The binder covers a patch of β-strands, neighbouring loops and the end of a helix on an RNase H type-1 domain-containing protein from Eubacteriales. It is a 65-residue minibinder that faces this surface mainly with two helices. All structures and binding outcomes here are computed estimates, not measurements.

Target sequence: MRVDIYITSQFTGRVTRGHGVYGIVLVTEINGKKYAKAHMAGWNDISYQKLSARAVVDAIQCMNTSAQVVIHLDNAYAEHMAKKGSADGNAYSELWSTFYKKSKEMEQVKVERCSKHEYTEYLHQRMRERQYTVTCVPIHLHN

Starting binder: MKRLIEGDYRIEYDTRGLNEEEKEFLKEMLDDLKELIRKGASRAIVRLFFLTIFFFLGDVSFSEI

Initially, the binder's first helix lies along target Lys33, Tyr35 and Pro138. Its second helix covers target Met1, Ile30, Lys37 and the loop around Asn64.

## Round 1

For binding to the target, Phe49Met/Phe50Leu/Thr52Ala is predicted to be beneficial. In the second helix, Met49 keeps the phenylalanine's contacts with target Ile30 and Tyr35, Ala52 only grazes the Ile30 that threonine rested against, and position 50 stays off the interface. Smaller or more flexible side chains may seat the helix better, but no new contact at these positions explains the gain. This variant becomes the current lead.

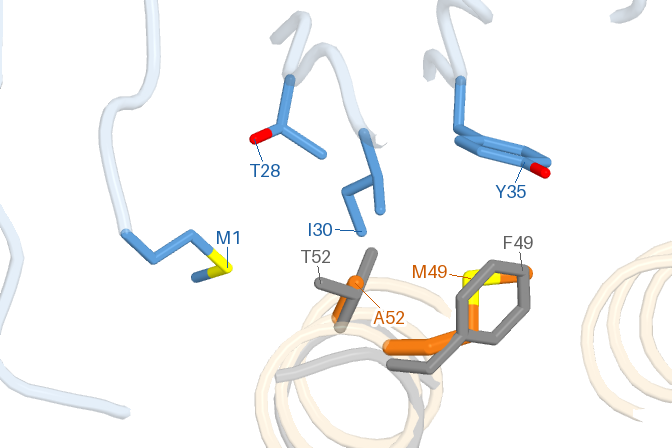
Phe49Met and Thr52Ala beside target Met1, Thr28, Ile30 and Tyr35, with old side chains gray, new ones orange and target residues blue. Here and below, any dashes link polar atoms that lie close in one sampled model; a bond that most other predictions lack is treated as absent in the text.

## Round 2

The modelled interface after Glu22Gln/Met29Leu/Phe54Ser is plausibly less stable. In the first helix, Gln22 loses target Pro138, while Leu29 retains target Tyr35. Ser54 gives up both the packing and the backbone hydrogen bond to target Asn64, and the salt bridge from binder Glu28 to target Lys33 disappears. These losses may add up, and the lead stands.

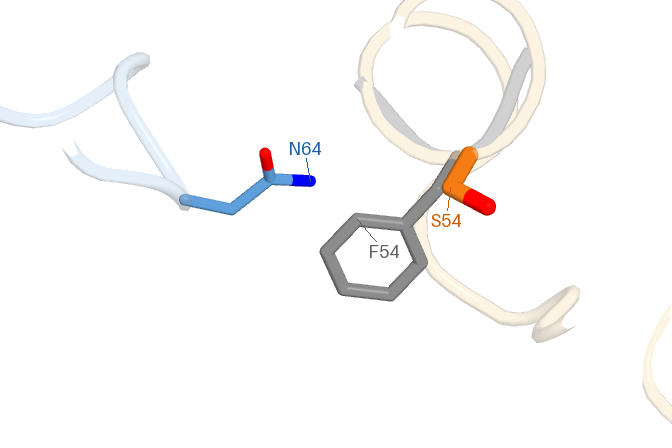
Phe54Ser next to target Asn64.

## Round 3

The Leu48Tyr/Leu51Ile/Phe54Leu variant shows much poorer predicted binding. Tyr48 keeps target Met1 and Ile30 and adds a hydrogen bond to the target Arg2 backbone. However, β-branched Ile51 loses target Thr65 and most contact with Met1, and Leu54 retains only its backbone bond to target Asn64. Thinner coverage of this loop may contribute, and the edits are dropped.

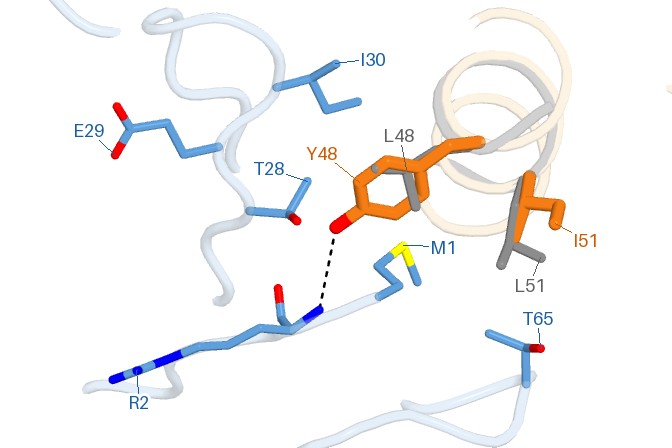
Leu48Tyr and Leu51Ile with target Met1, Arg2, Ile30 and Thr65.

## Round 4

Leu48Val/Ala52Leu/Phe55Arg is predicted to be very harmful to binding. Binder Phe55 fills a largely hydrophobic pocket formed by target Met1, Val3, Leu26, Lys37 and Met63. Arg55 leaves it for target Cys136 as the binder shifts, bringing Leu52 against target Leu26, Tyr35 and Ala36, and Val48 against Met1, Val3 and Thr28. Charge at the pocket and extra bulk at 52 could each displace the helix. The lead is retained.

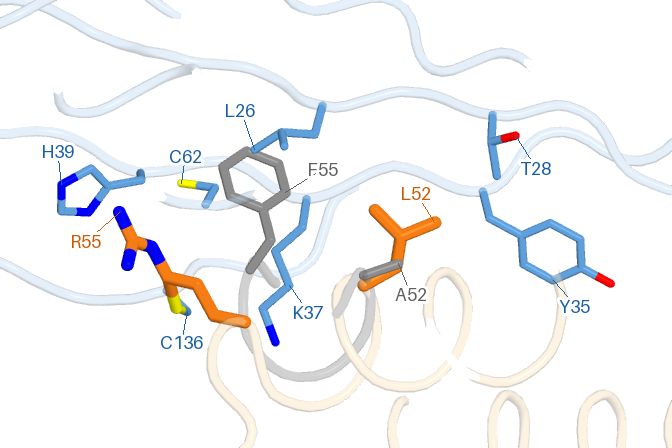
Phe55Arg and Ala52Leu, with the old binder laid onto the new pose, near target Leu26, Tyr35, Lys37 and Cys136.

## Round 5

After Glu28Val/Phe54Leu/Phe56Tyr, the computed interface is plausibly far less stable. Val28 touches target His140 but forfeits the hydrogen bond to it and the Lys33 salt bridge, and Leu54 again loses packing against target Asn64. Tyr56 keeps the ring's strand contacts and adds hydrogen bonds to target Leu26, Thr28 and Tyr35, which may not repay the cost of burying a hydroxyl. None of the edits is kept.

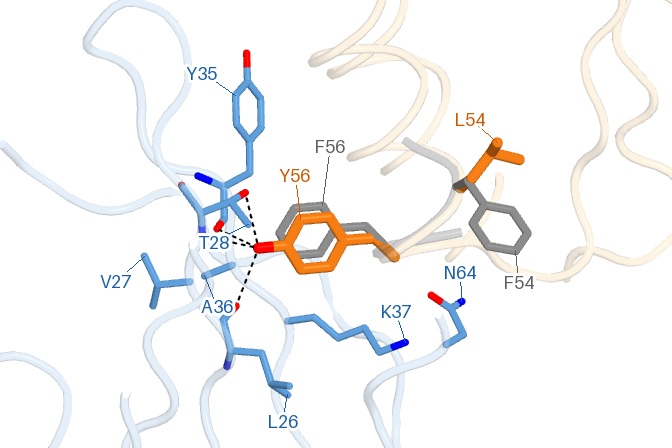
Phe56Tyr and Phe54Leu with target Leu26, Thr28, Tyr35, Lys37 and Asn64.

## Round 6

The Arg10Gln/Phe25Tyr/Leu57Phe variant shows better predicted binding. Tyr25, in the first helix, keeps target Tyr35 and Pro138, extends to Ile139 and His140, and hydrogen-bonds to the backbones of Ala36 and Ile139. Neither Gln10 nor Phe57 holds a steady target contact, so the added hydroxyl is the likeliest cause, though it is not tested alone. All three edits enter the current lead.

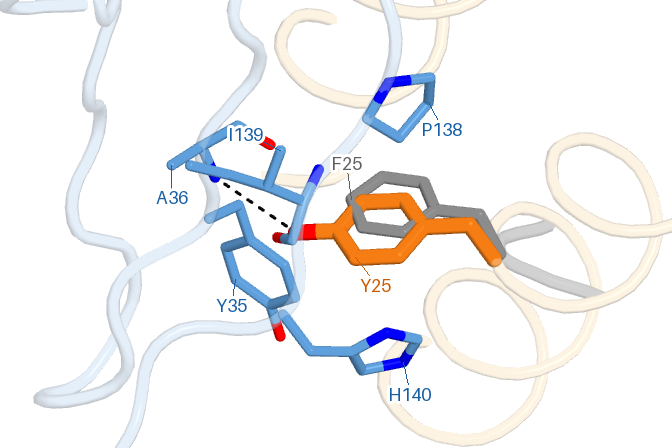
Phe25Tyr among target Tyr35, Ala36, Pro138, Ile139 and His140.

## Round 7

For binding, Glu21Arg/Glu28Ala/Phe56Asn is expected to be very harmful. Position 21 remains peripheral, and Ala28 loses target Lys33 and His140. Small, polar Asn56 only brushes target Tyr35, Ala36 and Lys37, which phenylalanine covered. Both helices appear to lose support, and the lead stands.

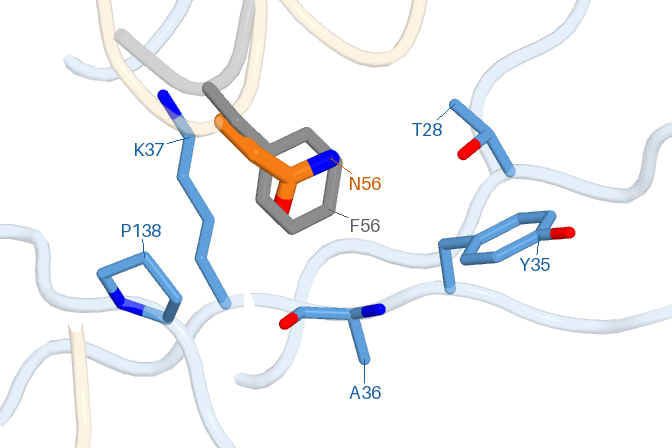
Phe56Asn near target Thr28, Tyr35, Ala36, Lys37 and Pro138.

## Round 8

The modelled interface after Tyr25Arg/Met29Ile/Phe55Glu is plausibly much less stable. Arg25 retains only target His140, while Ile29 keeps target Tyr35. Glu55 forms a salt bridge with target Lys37 and hydrogen bonds to Asn64 and Thr65, but abandons Val3 and Leu26. These polar links seem a poor exchange for two buried aromatic rings, and the variant is discarded.

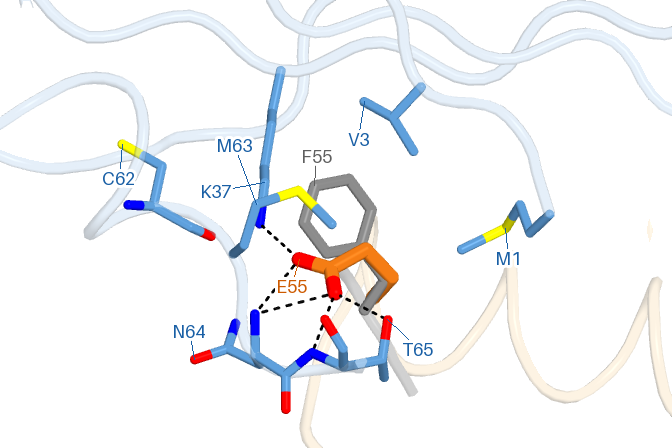
Phe55Glu with target Val3, Lys37, Met63, Asn64 and Thr65.

## Round 9

The Ile45Leu/Leu51Gln/Phe54Val variant shows essentially unchanged predicted binding. Leu45, in the second helix, settles against target Asn31, while Gln51 loses target Thr65 and most contact with Met1. Val54 keeps only the backbone bond to target Asn64. The ring at 54 is therefore dispensable in this combination, and lost loop packing alone cannot explain the earlier declines. The lead is unchanged.

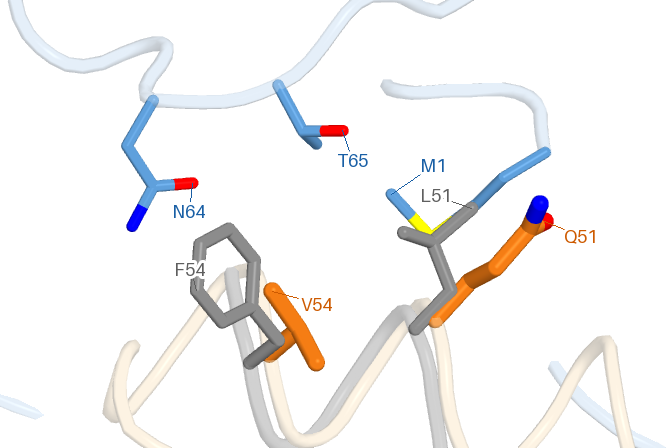
Phe54Val and Leu51Gln beside target Met1, Asn64 and Thr65.

## Round 10

Leu51Ala/Phe54Pro/Phe55Leu is predicted to harm binding greatly. Ala51 scarcely reaches target Met1, and Pro54 keeps the backbone bond to target Asn64 but loses its packing and may strain the helix. Leu55 retains only target Val3 and Met63, suggesting that hydrophobicity without sufficient size leaves the pocket underfilled. The edits are dropped.

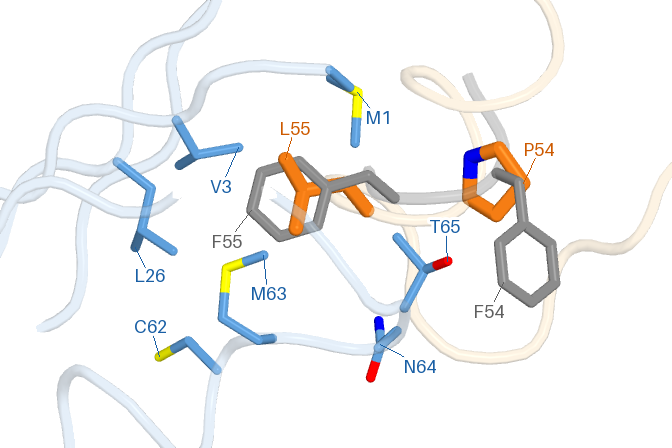
Phe55Leu and Phe54Pro with target Val3, Leu26, Met63 and Asn64.

## Round 11

The computed interface after Glu12Asp/Leu51Gln/Gly58Pro is plausibly more stable. Here Gln51 preserves leucine's packing with target Met1 and Thr65 and adds hydrogen bonds to Thr65 and the Ser66 backbone. Asp12 lies off the interface, and Pro58, like glycine, only skims target Asn64. Glutamine made no such bonds in round 9, so its value may depend on keeping Phe54 or on proline stiffening the adjoining loop. This variant becomes the current lead.

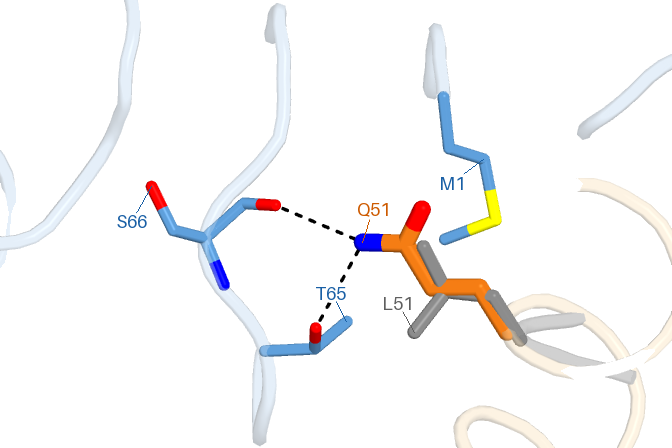
Leu51Gln with target Met1, Thr65 and Ser66.

## Round 12

The Asp32Glu/Leu36Ser/Phe55Tyr variant shows far poorer predicted binding. No reliable binding arrangement emerges, so its contacts cannot be assessed. In the lead, binder Asp32 bonds to target Lys33 and Tyr35, binder Leu36 rests against target Asn31, and Phe55 occupies the pocket. A hydroxyl could be awkward there, but any of the edits may be responsible. The lead stands.

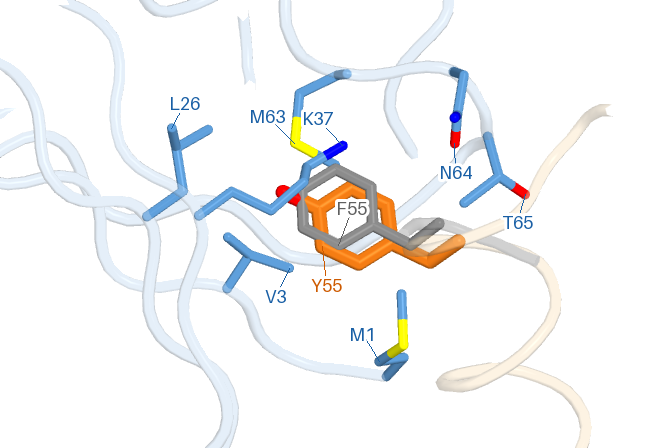
Phe55Tyr with target Met1, Val3, Leu26, Lys37 and Met63.

## Round 13

For binding, Tyr25Phe/Leu36Tyr/Leu48Ala is predicted to be very harmful. Phe25 loses the backbone hydrogen bonds and its reach to target Ile139 and His140, consistent with a role for the hydroxyl. Tyr36 keeps target Asn31 and adds a bond to Tyr35, but Ala48 releases target Met1, and binder Gln51 loses its hydrogen bonds. The variant is not kept.

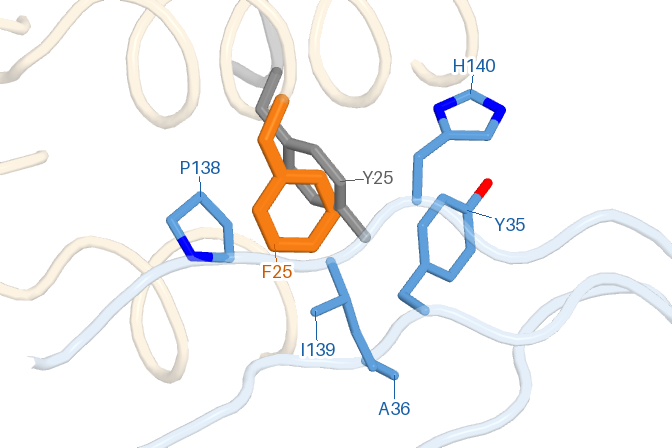
Tyr25Phe among target Tyr35, Ala36, Pro138, Ile139 and His140.

## Round 14

After Leu36Ile/Leu48Ala/Phe55His, the modelled interface is plausibly less stable. Ile36 retains target Asn31, while Ala48 again falls short of target Met1. His55 bonds to the target Asn64 backbone but loses Val3 and Leu26, and binder Phe54 detaches from Asn64. The smaller, more polar ring probably fills the pocket less well. The lead is retained.

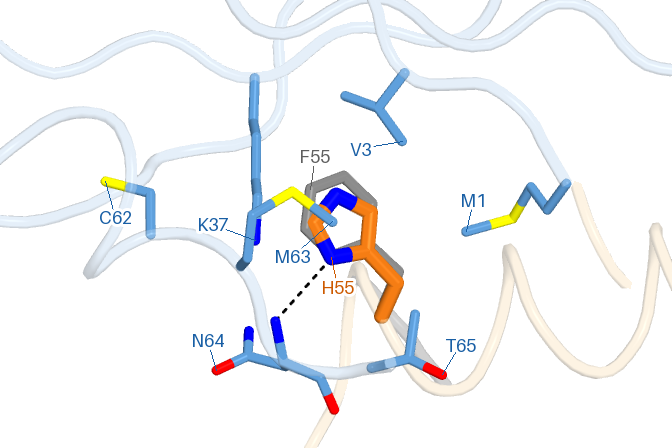
Phe55His with target Met1, Val3, Lys37, Met63 and Asn64.

## Round 15

The Glu28Tyr/Phe55Trp/Phe56Met variant shows about the same predicted binding. Tyr28 replaces the salt bridge with a hydrogen bond to target Lys33 and lies against Lys33, Tyr35 and His140. Trp55 keeps the full pocket and adds target Thr28, while Met56 preserves the strand contacts and reaches target Pro138. Large side chains that maintain coverage appear tolerated together, but the lead is not replaced.

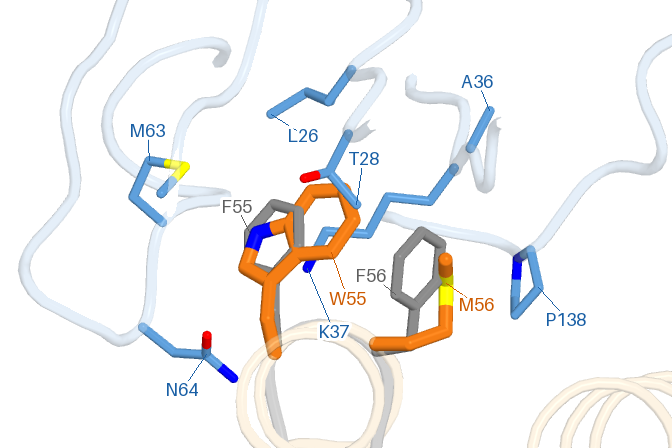
Phe55Trp and Phe56Met with target Leu26, Thr28, Lys37, Met63 and Pro138.

## Round 16

Met29Ser/Phe55Gln/Phe56Val is expected to be harmful to binding. Ser29 still touches target Tyr35. Gln55 hydrogen-bonds to the backbones of target Cys62 and Asn64 but packs only with Met63, and Val56 trades target Lys37 for Pro138. Reduced hydrophobic burial is a likely cause, alongside loss of the binder Glu28 salt bridge. The edits are dropped.

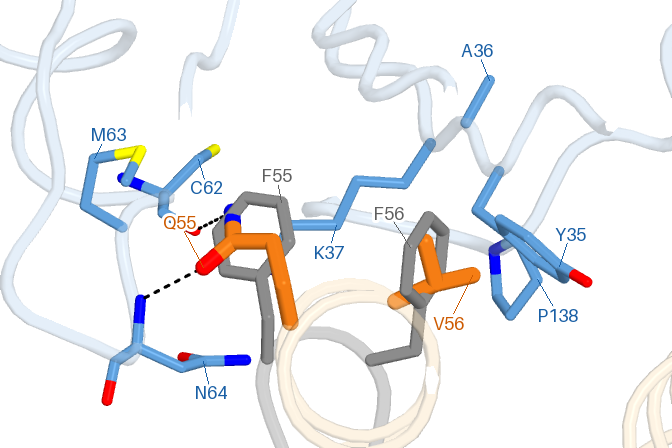
Phe55Gln and Phe56Val with target Tyr35, Lys37, Cys62, Met63 and Asn64.

## What the predictions favor

The best design is the round 11 lead, which combines the edits of rounds 1, 6 and 11. It has a confidently modelled interface and far better predicted binding than the start.

Final binder: MKRLIEGDYQIDYDTRGLNEEEKEYLKEMLDDLKELIRKGASRAIVRLMLQAIFFFFPDVSFSEI

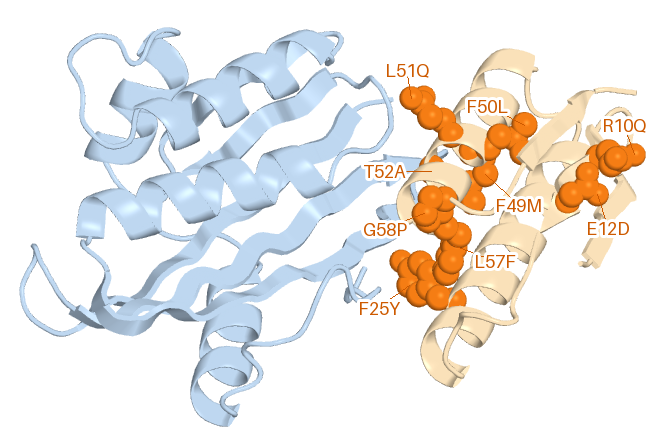
The final complex, with the target pale blue, the binder pale orange and side chains that differ from the start as orange spheres.

Because edits were made in groups, individual preferences are inferences. On the second helix, the predictions favor a large hydrophobic aromatic at 55, phenylalanine or possibly tryptophan, filling the pocket around target Val3, Leu26 and Met63. Phenylalanine or methionine at 56 covers target Tyr35 to Lys37. Leu48, Met49 and a small Ala52 suit the surface around target Met1 and Ile30, while Gln51 alongside Phe54 engages the loop from target Asn64 to Ser66.

On the first helix, they favor Tyr25, whose ring and hydroxyl meet target Tyr35, Pro138 and nearby backbone. Glu28 and Asp32 complement target Lys33, with tyrosine a possible alternative at 28, and Met29 and Leu36 add packing.

They argue against charged, polar or smaller side chains at 55, tyrosine at 55 or 56, small residues at 28 or 56, and replacing Leu48 or Tyr25. Added hydrogen bonds appear most useful when the existing hydrophobic packing is preserved.